# Editing a nanobody against a PAS domain-containing protein

The starting design is a 118-residue nanobody (VHH) modelled against a PAS domain-containing protein from Alphaproteobacteria.

Target sequence: MSLKRSFRAELELSQSVIDSLPEAVAVFSPAGRLVVSNNAYAALWGSDPSTMLGEMFLSEASRDWQDQCTPSPVWDDLRDFATRRHDRAEWTVDLTLLDGRGLRCRVTPLAGGATLCAFSVQGAALPADDAAQAVRAH

Starting nanobody: QVQLVESGGGLVQAGGSLRLSCVVSGSIFDVLLMGWYRQAPGKQRELVAAILGDVLTSYVDSVKGRFTISKDNAKKTVYLQMNSLKPEDTADYFCNLLIFDDSFRAVWGQGTQVTVSS

Folding the sequences together gives this model.
């Protein structure tokens, strides 16, 4: 109890900065466990991992994200990237939420093997018939 | 272990500029957040600027447009460019890292004093 409170107080400034970002942030450990999220993440995806009792892994989180976007091959790429331990370089992708908003996802590998995912809402989505046609072709 | 060494503070006239540097040394680590904080006499330490990853930045309103945070990954250095300095910017400036290993750790530098004379 006292160690957790002391540790938590020590990190308050860092957490407040992460919570102040307009981007939705999620950080996953090398084992794929969600270890950081912010207020914008909860607002974007509709769930707040900090209030959950269990652990959330990238495989589970990314399926929840996938269910809220138009179909894309990126989700398999993201899950593969998260398990890769070499040749990891930062990348970005533009997605479309089911509500029509554009979403830019930036995936940043950290030196110790953690993965940072940042989501930025980009306004209006690409034309829906282009995205719908791409989905049906799969 | 991770160590932070700040430099670039000093005495400057109002309207002047300073560039603070924070050199990061130590073992391979996951650095989530890099930031500059300041503490004036009798006040609590406050955020000045922070950067998450390479591009996500946050600034306190009083420094927006005047201060710029940046980093050079090759030199493992975080910078704070401070322009149009005002007497109210007078403070000790601290570099901070949020590191994830098995758990979260905050690592602080020793601080560098900035004094802005009117």
């Amino acid at each position: 109890m006292s160690l957790k409170r002391s540790f938590r107080a020590e990190l308050e400034l860092s957490q407040s900065v992460i919570d102040s970002l307009p981007e939705a942030v999620a950080v996953f450990s090398p084992a794929g466990r969600l270890v950081v999220s912010n207020n914008a993440y909860a607002a974007l995806w509709g769930s707040d991992p900090s209030t959950m009792l269990g652990e959330m892994f990238l495989s589970e989180a990314s399926r929840d994200w996938q269910d809220q976007c138009t179909p894309s091959p990126v989700w398999d790429d993201l899950r593969d990237f998260a398990t890769r331990r070499h040749d990891r370089a930062e990348w970005t992708v533009d997605l479309t939420l089911l509500d029509g908003r554009g979403l830019r996802c930036r995936v940043t590998p950290l030196a110790g093997g953690a993965t940072l995912c940042a989501f930025s809402v980009q306004g209006a989505a690409l034309p829906a018939d282009d995205a719908a046609q791409a989905v049906r072709a799969h | 272990q991770v160590q932070l060494v700040e430099s670039g503070g000093g005495l400057v006239q109002a309207g002047g500029s300073l560039r603070l540097s924070c050199v990061v040394s130590g073992s391979i680590f996951d650095v989530l957040l890099m930031g500059w904080y300041r503490q004036a006499p009798g006040k609590q330490r406050e955020l000045v600027a922070a950067i998450l990853g390479d591009v996500l930045t946050s600034y306190v309103d009083s420094v927006k447009g005047r201060f710029t945070i940046s980093k050079d990954n090759a030199k493992k250095t975080v910078y704070l460019q401070m322009n149009s300095l005002k007497p109210e910017d007078t403070a000790d400036y601290f570099c901070n890292l949020l590191i994830f290993d098995d758990s979260f750790r905050a690592v602080w530098g020793q601080g560098t004093q900035v004094t802005v004379s009117s």

Residues are numbered sequentially along each chain, without an antibody numbering scheme. All structures and binding effects here come from computer models, not measurements.

The binder's L33, Y37, L47 and L98 lie along a target helix, meeting L13, S14 and V17. In CDR1, binder D30 hydrogen-bonds to the target backbone from A111 to A114. CDR2 reaches target residues including L21, V25 and R106, while CDR3 sets F100 and F104 beside target V35.

Each step is compared with the reference, the best design so far, which is initially this one.

## Step 1: L52V+F104L

L52V+F104L comes out ahead in the prediction. In CDR2, the shorter V52 keeps target L21 and trades V25 and L116 for I18. In CDR3, L104 keeps target V36 but releases F7, L11 and V35, while binder A106 gains target E10. Smaller hydrophobic side chains may let the loops settle better, though neither edit can be credited alone. The pair becomes the reference.

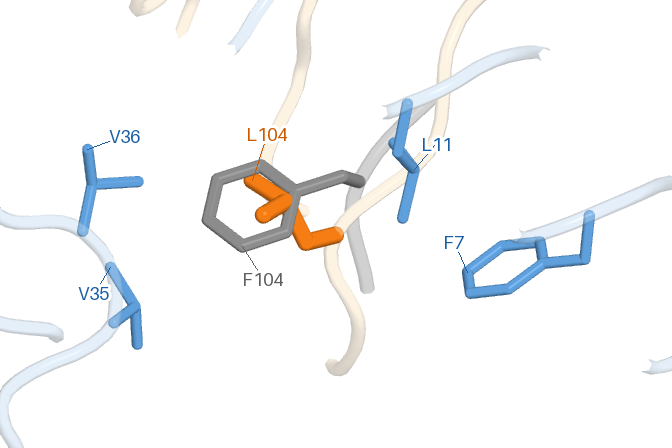
F104L with target F7, L11, V35 and V36, showing the old side chain in gray, the new one in orange and target residues in blue. These views use one predicted model apiece and draw its polar contacts as dashes; the discussion ignores those that don't recur across predictions.

## Step 2: D30N

With D30N, predicted affinity is lower. The CDR1 aspartate hydrogen-bonds to the backbone of target G112, G113 and A114. Asparagine keeps only the A114 bond among these, although its own backbone bonds to target A111. A charged carboxylate probably suits this run of backbone NH groups better than a neutral amide. D30 stays.

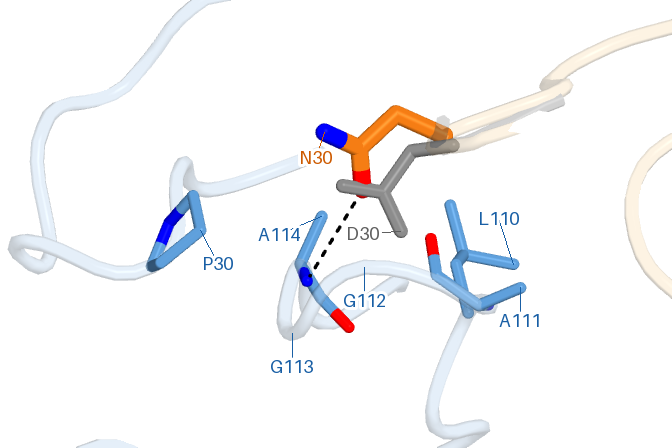
D30N with target P30 and L110 through A114.

## Step 3: D54S

D54S is predicted to be helpful. The CDR2 aspartate has no lasting contact in the reference, and in the starting model it lies near target E90, another negative charge. Serine hydrogen-bonds to E90, plausibly turning a repulsion into an attraction. The edit is carried forward.

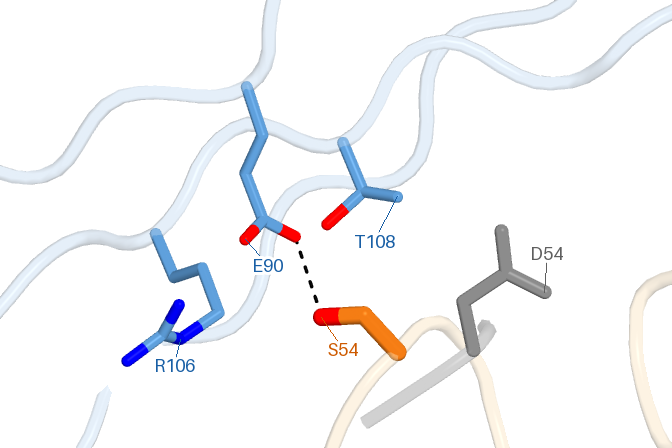
D54S with target E90, R106 and T108.

## Step 4: L32F

The prediction puts L32F behind. The CDR1 leucine touches target V27, V36 and L110, and phenylalanine exchanges L110 for I18. Target I18 also gains binder L33 and loses binder V52, suggesting that the ring disturbs its neighbors' fit. The reference keeps L32.

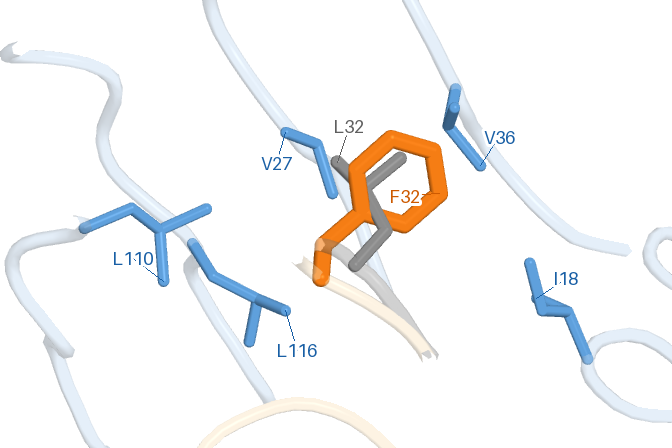
L32F with target I18, V27, V36, L110 and L116.

## Step 5: D30N+L98Q

Predicted affinity is far lower for D30N+L98Q. Binder N30 lacks the hydrogen bond to target G112, and Q98 in CDR3 still rests against target S14, as leucine does. Binder W108 loses target L13. D30N alone carries a smaller penalty, so a polar group at 98 may add to the cost, but L98Q is not tested separately. Both edits are dropped.

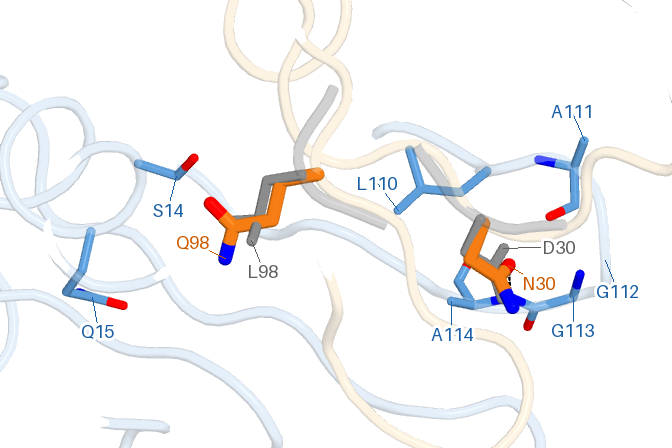
D30N+L98Q with target S14, Q15 and L110 through A114.

## Step 6: F100K

F100K is predicted to be very harmful. The CDR3 phenylalanine lies against target S29 and V35. Lysine keeps V35, loses S29 and brings a positive charge near target R33. Repulsion and the loss of the ring's flat surface probably both matter. F100 remains.

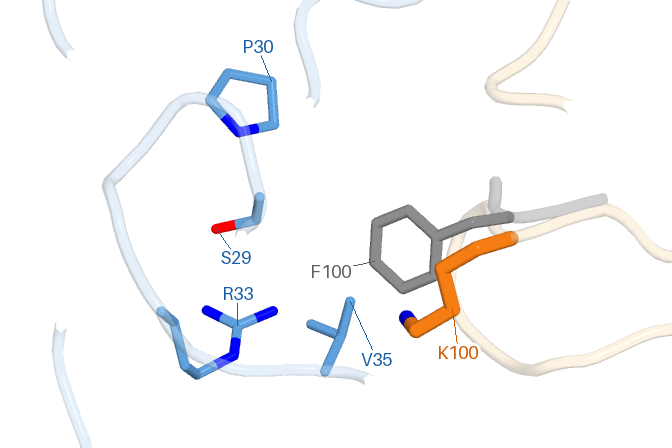
F100K with target S29, P30, R33 and V35.

## Step 7: V31F

V31F falls far behind in the prediction. Old and new side chains alike only graze target L110. Next door in CDR1, however, binder D30 loses its hydrogen bonds to target G112 and G113. The ring may shift the loop, so the cost appears to be indirect. The reference is unchanged.

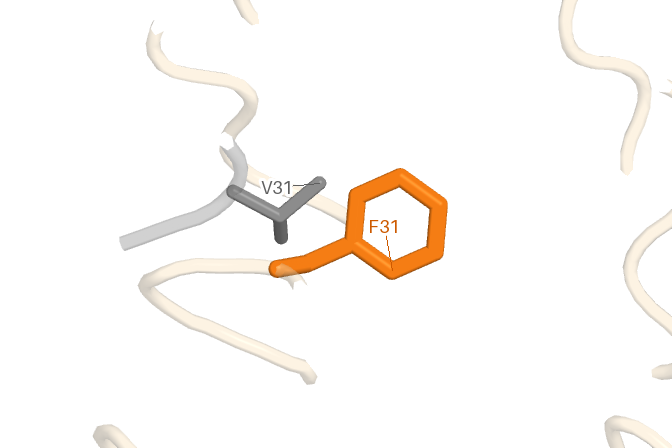
V31F, with no target residue near enough to be drawn.

## Step 8: L33F

For L33F, predicted affinity is lower. The CDR1 leucine touches target V17, and phenylalanine adds target S14, while binder A106 gains target L11. These added contacts do not explain the decline, though a rigid ring may fit the helix less comfortably. L33 is retained.

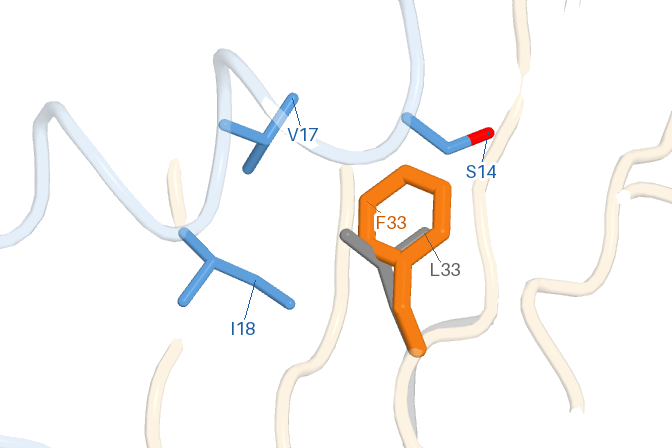
L33F with target S14, V17 and I18.

## Step 9: A106P

A106P is predicted to be harmless but no help. Proline in CDR3 extends alanine's contact with target E10 to F7 and L11. Meanwhile binder V52 loses target I18, and binder N96 loses its hydrogen bond to target S14. Gains and losses may cancel, and the reference keeps alanine.

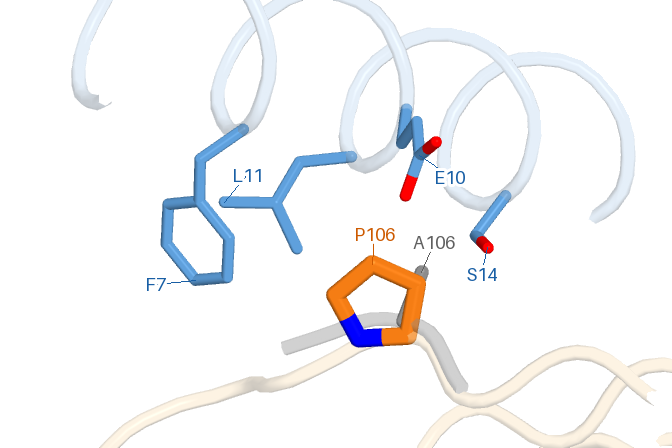
A106P with target F7, E10, L11 and S14.

## Step 10: L32I

L32I comes out ahead in the prediction. Isoleucine keeps target V27 but gives up V36 and L110, and the bond from binder N96 to target S14 disappears. In exchange, binder L33 reaches target I18 and binder F100 reaches target P30. Branching close to the backbone may seat the surrounding residues better, without the bulk of the ring tried earlier. I32 joins the reference.

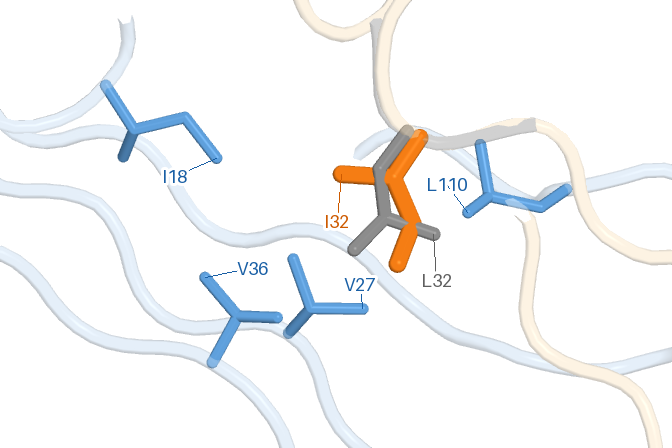
L32I with target I18, V27, V36 and L110.

## Step 11: I28R

I28R leaves predicted affinity about the same. The CDR1 isoleucine touches target A111, whereas arginine finds no stable partner. That contact therefore seems to contribute little. The edit is not adopted.

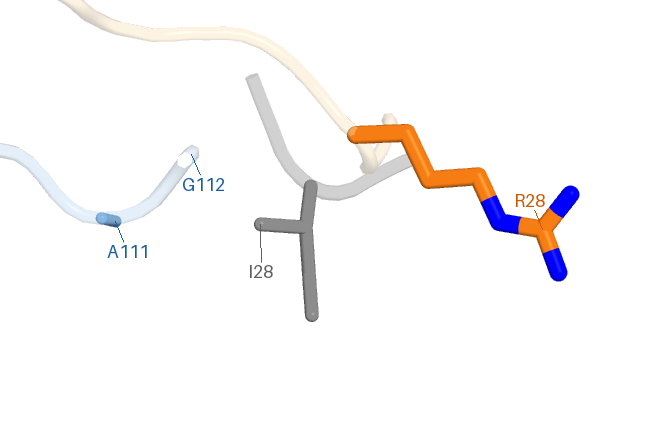
I28R with target A111 and G112.

## Step 12: S58H

The prediction puts S58H level with the reference. In CDR2, serine's hydrogen bond to target S20 gives way to histidine resting against the same residue. Either interaction appears to serve, and S58 stays.

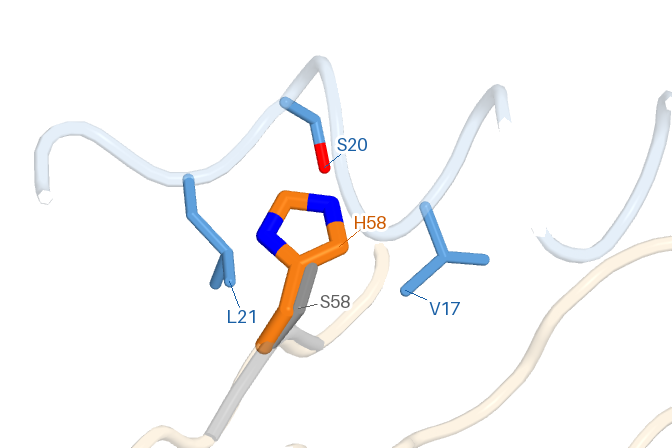
S58H with target V17, S20 and L21.

## Step 13: L33Y+S54F

L33Y+S54F is predicted to be strongly harmful. Binder Y33 keeps leucine's contacts with target S14, V17 and I18 and adds a hydrogen bond to S14. Binder F54 gives up the bond to target E90 and leans on target T108 and L110. Both a ring at 33 and the lost E90 bond are plausible costs given earlier steps, but their shares are unknown. Neither edit is kept.

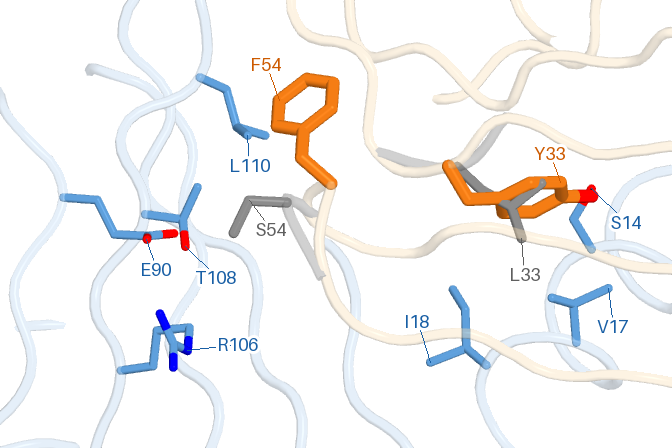
L33Y+S54F with target S14, V17, I18, E90, R106, T108 and L110.

## Step 14: V31L+L56I

V31L+L56I lands far behind in the prediction. Binder L31 still only brushes target L110, and I56 in CDR2 keeps target L21 and E23. Small shifts elsewhere, such as target A111 passing from binder I28 to D30, do not explain so large a drop. V31F makes extra bulk at 31 a suspect, but L56I could also contribute. The reference stands.

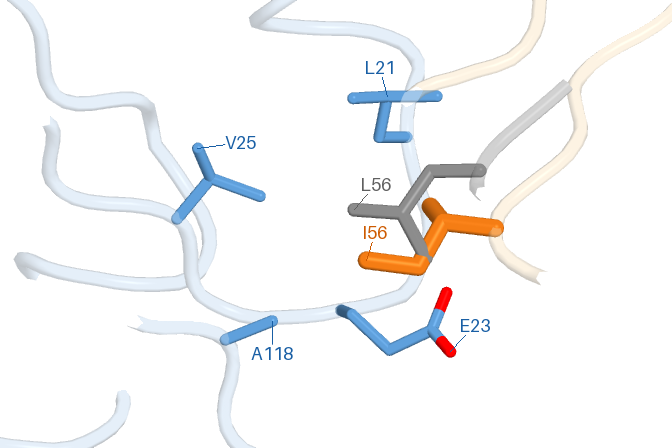
L56I with target L21, E23, V25 and A118.

## Step 15: N96Q

N96Q is neutral in the prediction. The CDR3 asparagine now hardly reaches target S14, and the longer glutamine hydrogen-bonds to it. Binder Y37 loses its bond to the backbone of target L13, and binder A106 loses target E10, perhaps offsetting the gain. N96 is kept.

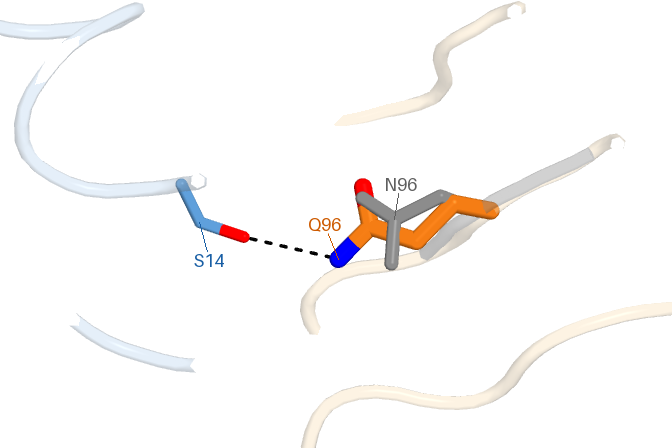
N96Q with target S14.

## Step 16: I28L

Predicted affinity is essentially unchanged by I28L. Leucine keeps target A111 and adds G112. As with arginine, this CDR1 position seems tolerant, and the reference retains I28.

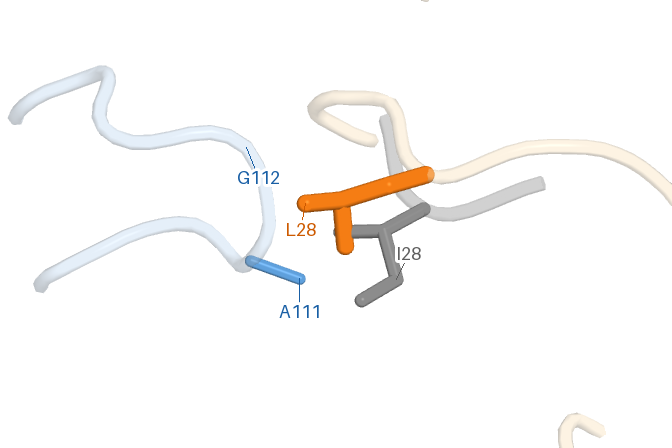
I28L with target A111 and G112.

## The final design

The best design carries L32I+L52V+D54S+F104L. It comes out far ahead of the start in the prediction, and its interface is modelled with confidence.

Final nanobody: QVQLVESGGGLVQAGGSLRLSCVVSGSIFDVILMGWYRQAPGKQRELVAAIVGSVLTSYVDSVKGRFTISKDNAKKTVYLQMNSLKPEDTADYFCNLLIFDDSLRAVWGQGTQVTVSS

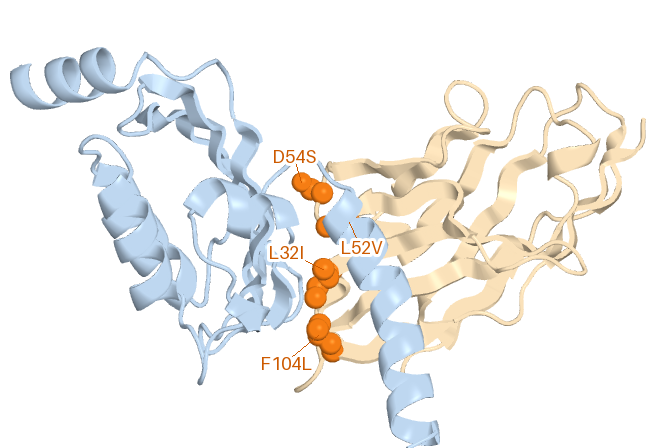
The final complex, with the target in pale blue, the binder in pale orange and side chains that differ from the start as orange spheres.

## What this target wants from a binder

The predictions favor aspartate at binder position 30, facing the target backbone at G112 to A114, and serine at 54, bonded to target E90. They favor phenylalanine over lysine at 100, where the binder covers target S29, P30 and V35 near the positive R33.

On the target's hydrophobic surface, they favor moderately sized aliphatic side chains: binder I32 against target V27, and binder L33 against target S14, V17 and I18. Binder V52 and L104 fit this pattern, though they are supported only as a pair. Binder Y37, L47, L98 and W108 complete the modelled contact with the helix, while positions 28, 58, 96 and 106 tolerate the edits tried.

The predictions argue against aromatic rings at binder positions 31 to 33, removing the charge at 30, and placing like charges beside target E90 or R33. Extra contacts alone do not bring higher predicted affinity, so each edit is best judged together with its effect on neighboring residues.